The target was a C40 family peptidase from Micromonosporaceae.

Target sequence: MVSFALAQVGKRYVYATSGPNTYDCSGLVAAAYAKVGIKLPHQSEQIAAKGRRVPSGQWMPGDVIHTSGHVAIYIGGGKMVEAANPSSGVRVAPVRGGTAYRFL

Starting nanobody, numbered sequentially along the chain: QVQLQESGGGLVQAGGSLRLSCAASGHISDNYAMGWFRQAPGKEREFVGAIFWLVGYTSYADSVKDRFTISRDNAKNTVYLEMNNLKPEDTAVYYCAAIRLGLGDISDPANAAYWGQGTQVTVSS

In silico complex, binder last:
């Protein structure tokens, strides 16, 4: 599911969408996890609430990084793939903080 | 503009190993995955695996997952395919591709922006 999320880099951000043409932050995460048969809610706080918290230093690619109002997929090396905002779209960015949750 | 040149193909006995290289003659932007496809006689071109250039994450077709490894050398602008425990079924022309992100599935050859000319790999029993 990480390779799916990375393949979406360059697509546009549109609020309340979950693919295939556009995503918002939780829409990208939900679409990626749907590829492995895991159904997540299309809402960032509800995604975090369903996950098992992962301690700092134990993060692995595929973990969901949550900040207030936002989720992204950790891809290793201090980086994440996210549907960031309408101006940036789907991109790879450095992790900006937050708490990781595991579903796999 | 990116030009891709494969090398390292050849004849190898079943169970053997071979390493393919793909040198890129241009800037590979962060918006690409670099990958390998193969085409056996009478078959369609199929995805082998890819590496996402910016982050180094690798993805493989199930048929090769535990036997093939993709790596890169950023300084040489080169992608490698290490093939181990080769089988006669791996016989094909192997193509390097630069796959543009944001078009959907990286395993779809229609999403490749640039192709190499191919290198023959033949696995004898």
């Amino acid at each position: 599911m990480v390779s799916f999320a990375l393949a979406q880099v360059g697509k546009r951000y549109v609020y309340a969408t979950s693919g295939p043409n556009t995503y918002d932050c939780s829409g990208l995460v939900a679409a990626a996890y749907a590829k492995v048969g895991i159904k997540l809610p299309h809402q960032s706080e509800q995604i975090a609430a369903k996950g098992r918290r992962v301690p700092s230093g134990q993060w692995m690619p595929g973990d969901v990084i949550h900040t207030s109002g936002h989720v992204a997929i950790y891809i290793g090396g201090g980086k994440m793939v996210e549907a960031a905002n309408p101006s940036s779209g789907v991109r790879v960015a450095p992790v900006r903080g937050g708490t990781a949750y595991r579903f796999l | 503009q990116v030009q891709l040149q494969e090398s390292g193909g050849g004849l190898v006995q079943a169970g053997g190993s071979l390493r393919l290289s793909c040198a890129a003659s241009g800037h590979i932007s962060d918006n690409y995955a670099m990958g390998w496809f193969r085409q056996a006689p009478g078959k369609e071109r199929e995805f082998v695996g890819a590496i996402f250039w910016l982050v180094g994450y690798t993805s493989y077709a199930d048929s090769v997952k535990d036997r093939f490894t993709i790596s890169r050398d950023n300084a040489k602008n080169t992608v490698y395919l290490e093939m181990n425990n080769l089988k006669p079924e791996d016989t094909a022309v192997y193509y390097c591709a630069a796959i543009r992100l944001g078009l959907g599935d990286i395993s779809d050859p229609a999403n490749a922006a640039y192709w190499g000319q191919g290198t023959q790999v033949t696995v004898s029993s």

All structures were computed, and every binding outcome was a prediction drawn from them rather than a measurement.

## Candidate 1

The binder received L54->F in CDR2 and G102->A in CDR3. L54 had rested against target V92, while G102 had formed backbone hydrogen bonds with target A7 and V9. The pair was predicted to impair binding severely, and the starting design remained the incumbent. No reliable complex emerged. Either enlargement could have crowded the interface.

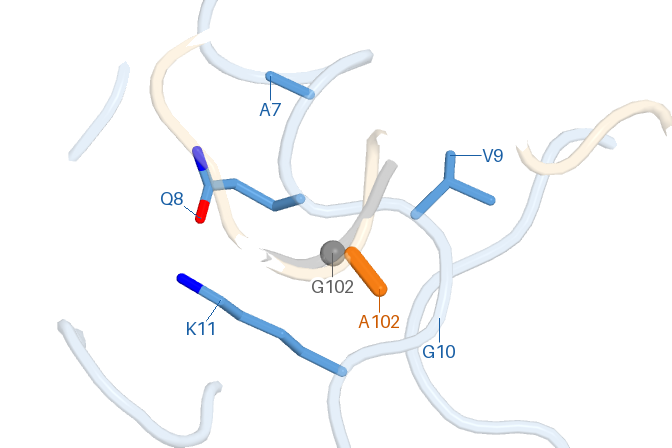
G102->A is overlaid on the earlier pose near target A7, Q8 and V9, with the old side chain gray, the new one orange and target residues blue. Dashes in these pictures mark polar contacts in a single prediction; only those that persist from model to model count as bonds in the text.

## Candidate 2

Y57->Q in CDR2 was combined with G104->S in CDR3. Y57 had lain against V2, S3 and L6 of a target helix, and G104 had grazed target A7, Q8 and K11. Computed binding fell sharply. The model could not place the binder with confidence. Loss of the aromatic ring was a plausible cause, but the serine could also have contributed.

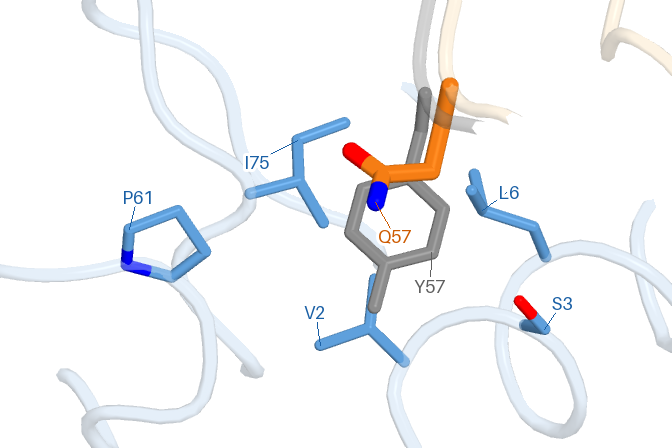
Y57->Q is shown with target V2, S3 and L6.

## Candidate 3

The replacements were M34->I in CDR1 and L103->G in CDR3. M34 had made no persistent target contact, and L103 had only brushed target A7. Predicted binding was essentially unchanged, so neither was kept. I34 stayed out of the interface, G103 still brushed A7, and binder G104 gained a backbone hydrogen bond to A7. The leucine side chain appeared dispensable.

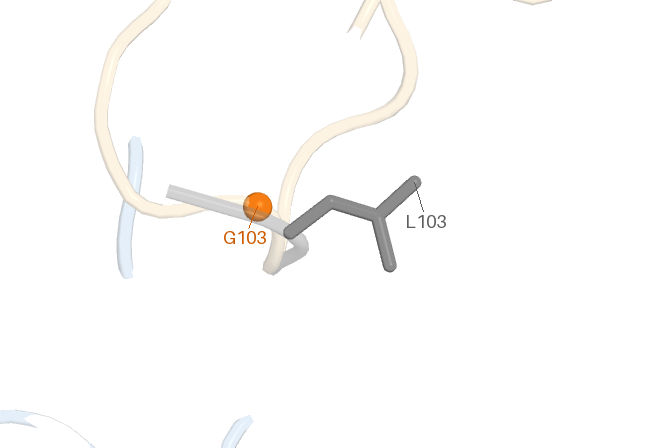
L103->G is shown with no target residue close enough to be drawn.

## Candidate 4

V55->Y changed a CDR2 residue that had nestled against target helix residue L6 and strand residues I75 and V92. By the model, this candidate was far less likely to bind. Its position on the target was uncertain. The hydrophobic patch probably accommodated a compact valine but had too little room for a phenol ring.

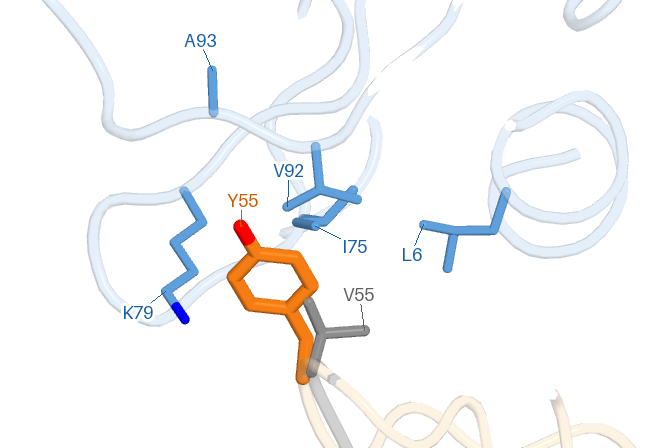
V55->Y is overlaid on the earlier pose near target L6, I75 and V92.

## Candidate 5

G102->L added a branched side chain where the CDR3 backbone had hydrogen-bonded to target A7 and V9. The replacement was expected to reduce affinity greatly. No dependable binding arrangement was found. Glycine allows close backbone approach and unusual torsion angles, and leucine may have denied the loop either one.

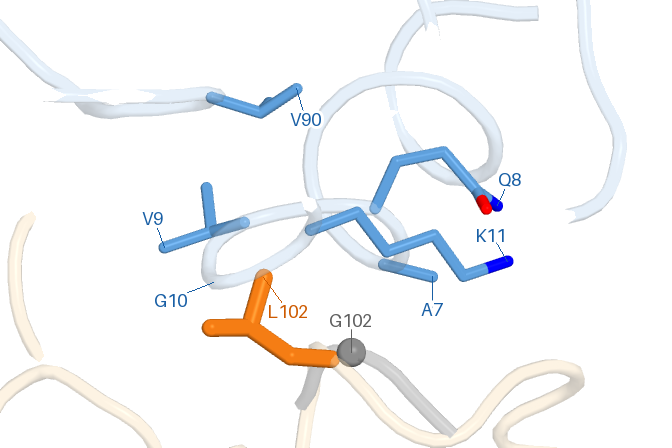
G102->L is overlaid on the earlier pose near target A7, Q8 and V9.

## Candidate 6

F52->Y added a hydroxyl to the CDR2 ring that had leaned on target S3 and L6. A large drop in computed binding followed. The model no longer settled on a complex. The hydroxyl may have collided with the helix or been buried without a hydrogen-bonding partner.

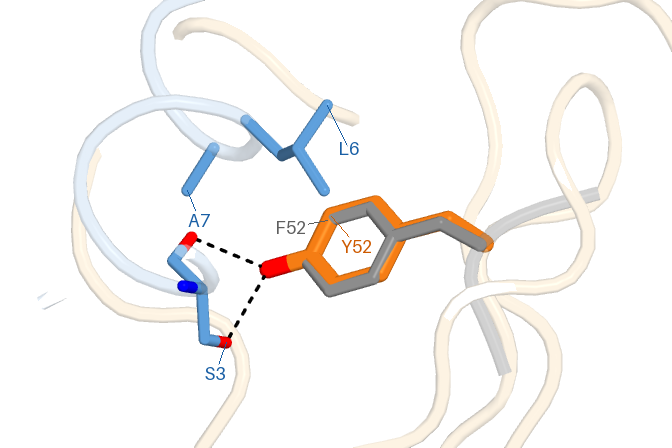
F52->Y is shown with target S3, L6 and A7.

## Candidate 7

Two CDR2 replacements, L54->F and Y57->Q, were combined. L54 had contacted target V92, and Y57 had covered target V2, S3 and L6. Together they were expected to hurt considerably. The binder's placement was unreliable. Both had appeared in earlier unfavorable pairs, but neither had been tested alone, so their separate effects stayed unresolved.

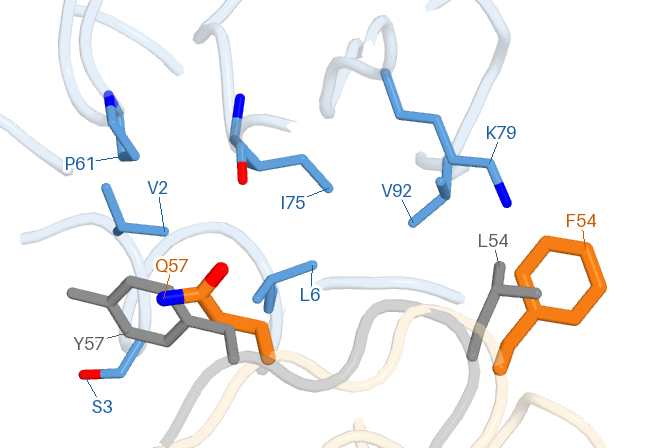
Y57->Q and L54->F are shown with target V2, S3, L6 and V92.

## Candidate 8

F52->T and V55->Y exchanged small and large side chains in CDR2. F52 had met target S3 and L6, and V55 had met target L6, I75 and V92. The model rated binding as much less likely and gave no trustworthy complex. V55->Y alone had been enough for such a loss, so this showed only that threonine at 52 did not compensate.

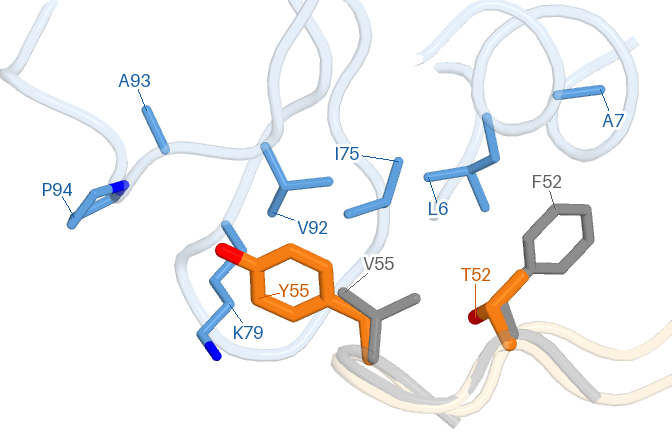
V55->Y and F52->T are overlaid on the earlier pose near target L6, A7, I75 and V92.

## Candidate 9

G104->P put a rigid ring into CDR3, at a glycine that had lightly touched target A7, Q8 and K11. It was predicted to impair binding strongly. No well-defined complex remained. Those faint contacts did not explain the loss, though proline may have restricted the loop unfavorably in this sequence.

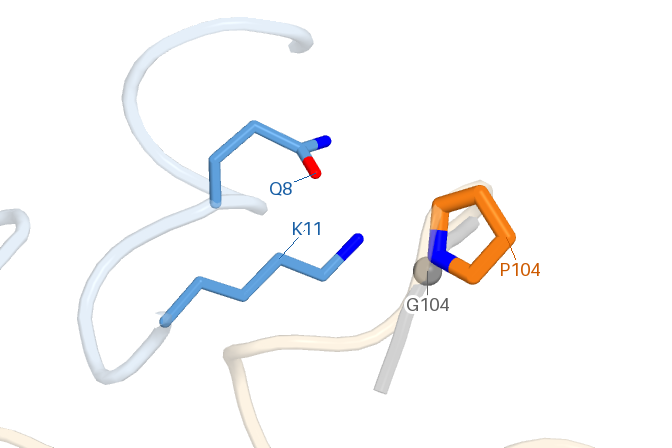
G104->P is shown with target Q8 and K11.

## Candidate 10

G104->Q placed a long polar side chain at the same CDR3 position, where glycine had skimmed target A7, Q8 and K11. Computed binding went down steeply. The model was unsure where the binder sat. As glutamine and proline differ greatly, the starting loop may have depended on glycine's conformational freedom.

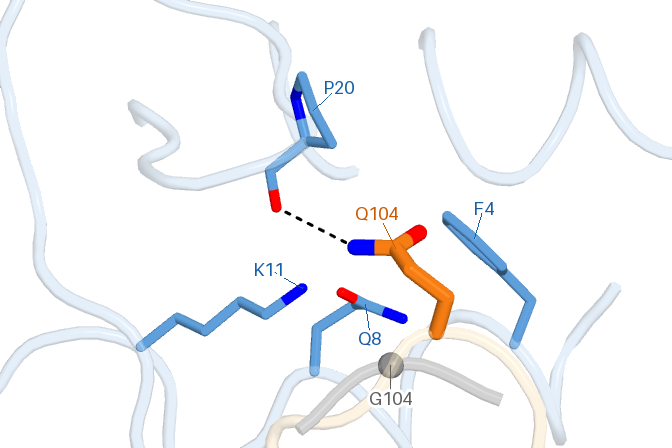
G104->Q is shown with target F4, Q8 and K11.

## Candidate 11

Y57->S removed the CDR2 ring that had covered target V2, S3 and L6 while retaining a hydroxyl. Affinity was expected to fall substantially. No credible complex was obtained. Serine was presumably too small and polar to replace the ring's broad contact with the helix.

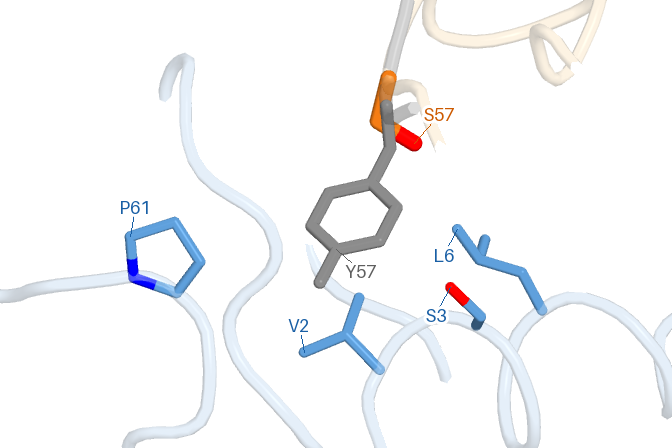
Y57->S is shown with target V2, S3 and L6.

## Candidate 12

S59->D in CDR2 was paired with L103->V in CDR3. The old residues had made only glancing contacts, S59 with target S3 and L103 with target A7. The pair was predicted to improve binding, and this candidate became the incumbent. D59 pressed against S3 and hydrogen-bonded to it, whereas V103 had no consistent target contact. A carboxylate is a good acceptor for a serine hydroxyl, which offered a likely explanation, although neither replacement was tested alone.

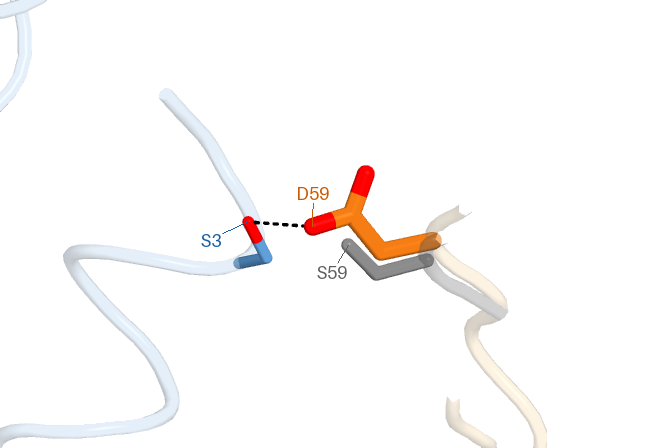
S59->D is shown with target S3.

## Candidate 13

In the new incumbent, G102->Y introduced an aromatic ring where the CDR3 backbone had bonded to target A7 and V9. This was expected to hurt badly. The model found no convincing placement. Every replacement of this glycine had accompanied a large predicted loss, consistent with a backbone contact that left little space for a side chain.

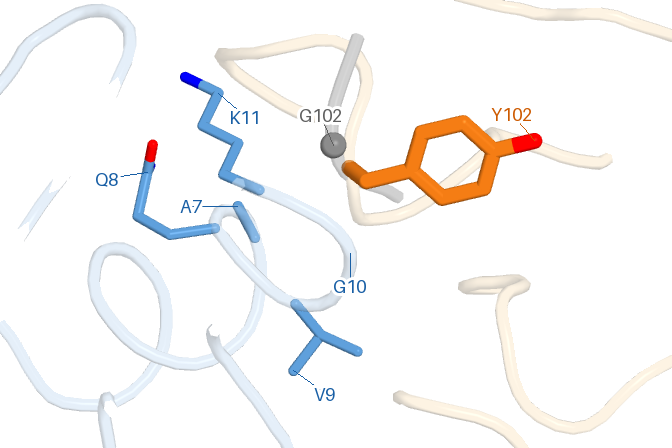
G102->Y is overlaid on the earlier pose near target A7, Q8 and V9.

## Candidate 14

V55->T in CDR2 was made alongside L101->V in CDR3. V55 had sat against target L6, I75 and V92, and L101 against V9 in a target loop. The candidate was far less likely to bind, by the model, and its geometry was uncertain. Threonine brought a hydroxyl to a nonpolar patch and valine shortened the reach toward V9, so either might have been responsible.

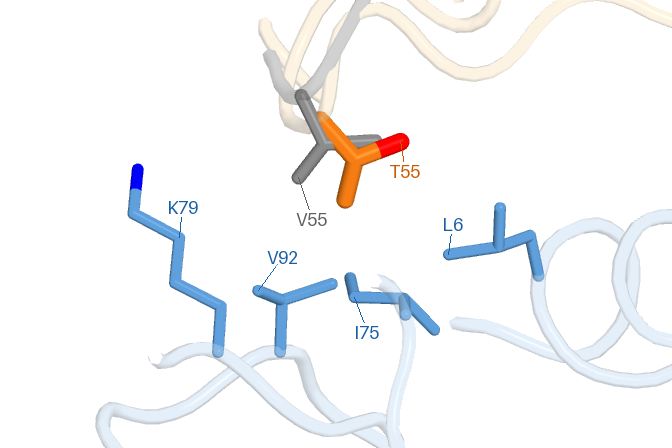
V55->T is overlaid on the earlier pose near target L6, I75 and V92.

## Candidate 15

Y57->F removed only the hydroxyl from the CDR2 residue lying against target V2, S3 and L6. Computed binding held about level, and the incumbent kept its tyrosine. F57 preserved the same contacts. Taken with the serine result, this suggested that the ring mattered and the hydroxyl added little.

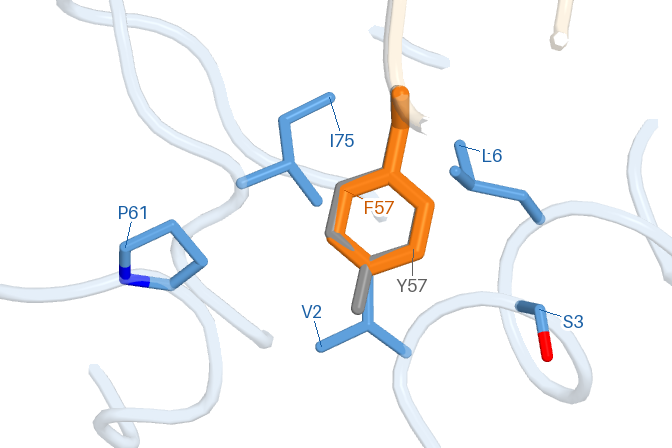
Y57->F is shown with target V2, S3 and L6.

## Candidate 16

L101->A truncated the CDR3 side chain that had rested on target V9. The prediction was for greatly reduced affinity. A complex was still modeled, but A101 merely grazed target L6, A7 and V9. A methyl group was probably too short to supply the hydrophobic contact made by leucine.

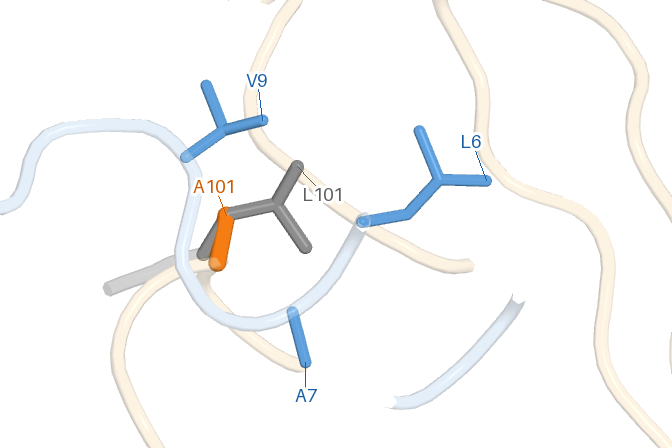
L101->A is shown with target L6, A7 and V9.

## Candidate 17

Y57->R in CDR2 was combined with L101->V in CDR3. Y57 had contacted target V2, S3 and L6, and L101 had contacted target V9. Computed binding dropped heavily, and no dependable complex resulted. A flexible, charged arginine may have substituted poorly for the ring, but its effect could not be separated from the shortening at 101.

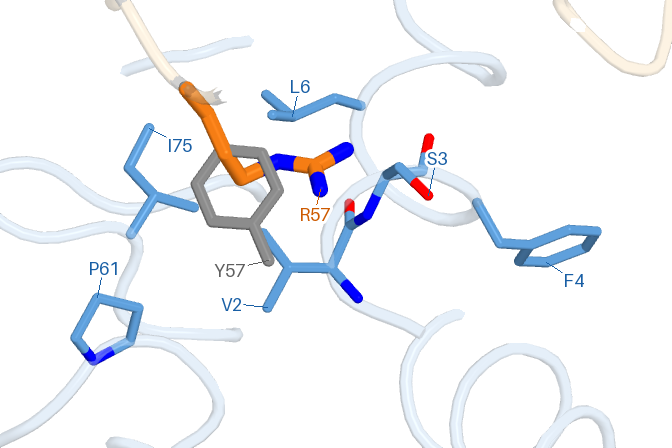
Y57->R is overlaid on the earlier pose near target V2, S3 and L6.

## Candidate 18

V55->N introduced an amide at the CDR2 position facing target L6, I75 and V92. It was predicted to weaken binding markedly. The binder could not be positioned reliably. Burying an amide among aliphatic side chains costs it hydrogen bonds to water, so this site probably required nonpolar character as well as modest size.

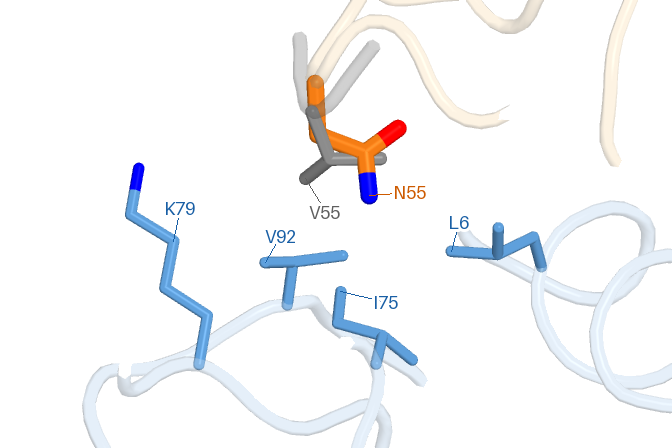
V55->N is shown with target L6, I75 and V92.

## Candidate 19

G104->P was tried again in CDR3, now with D59 and V103 present and the glycine only brushing target A7. This time it was expected to enhance affinity, and it was kept. P104 lightly touched target F4, Q8 and K11, while binder V103 gained hydrogen bonds from its backbone to the A7 backbone and to Q8. Proline may have held the neighboring residue in a conformation suited to these bonds. The reversal from candidate 9 indicated a dependence on D59, V103 or both.

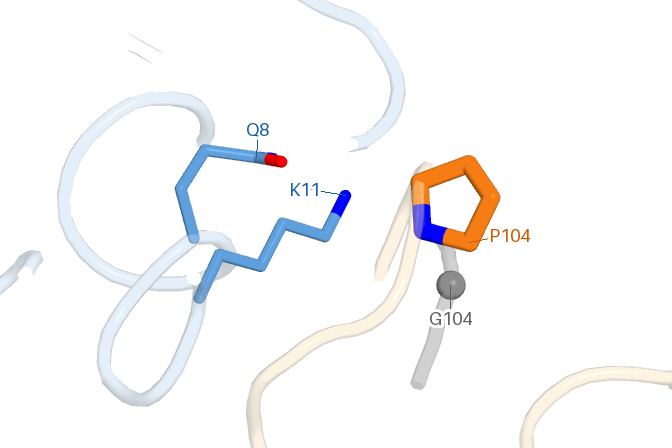
G104->P is shown with target Q8 and K11.

## Final design and target preferences

Candidate 19 was the best design overall, carrying S59->D, L103->V and G104->P. Its predicted binding was far better than that of the starting design, although the modeled interface was only moderately confident.

Final sequence: QVQLQESGGGLVQAGGSLRLSCAASGHISDNYAMGWFRQAPGKEREFVGAIFWLVGYTDYADSVKDRFTISRDNAKNTVYLEMNNLKPEDTAVYYCAAIRLGVPDISDPANAAYWGQGTQVTVSS

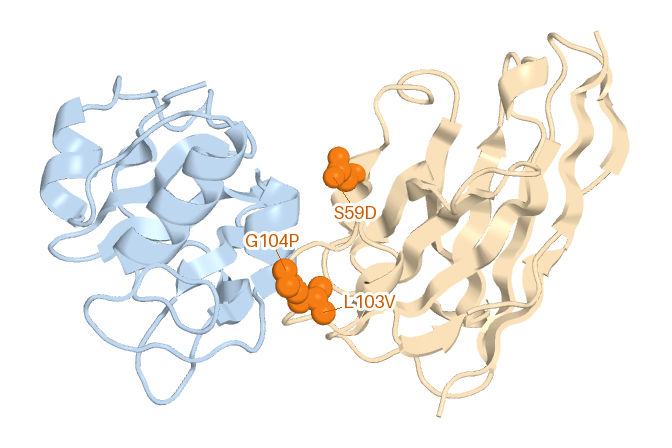
The final complex is shown with the target pale blue, the binder pale orange and side chains differing from the start as orange spheres.

The predictions favored a largely hydrophobic CDR2 surface against the target helix and nearby strands. This meant phenylalanine at binder position 52 against target S3 and L6, a compact nonpolar valine at 55 against L6, I75 and V92, and tyrosine or phenylalanine at 57 over V2, S3 and L6. Binder L54 contacted target V92 but was never varied alone. Aspartate at 59 added a hydrogen bond to target S3 as part of a favorable pair.

In CDR3, the predictions favored leucine at 101 to reach target V9 and glycine at 102 for backbone bonding to A7 and V9. Binder V103 contributed through its backbone when followed by P104, a proline favored only once D59 and V103 were in place. The changes to avoid, by the model, were a hydroxyl on the ring at 52, bulk or polarity at 55, loss of the ring at 57, truncation at 101 and a side chain at 102.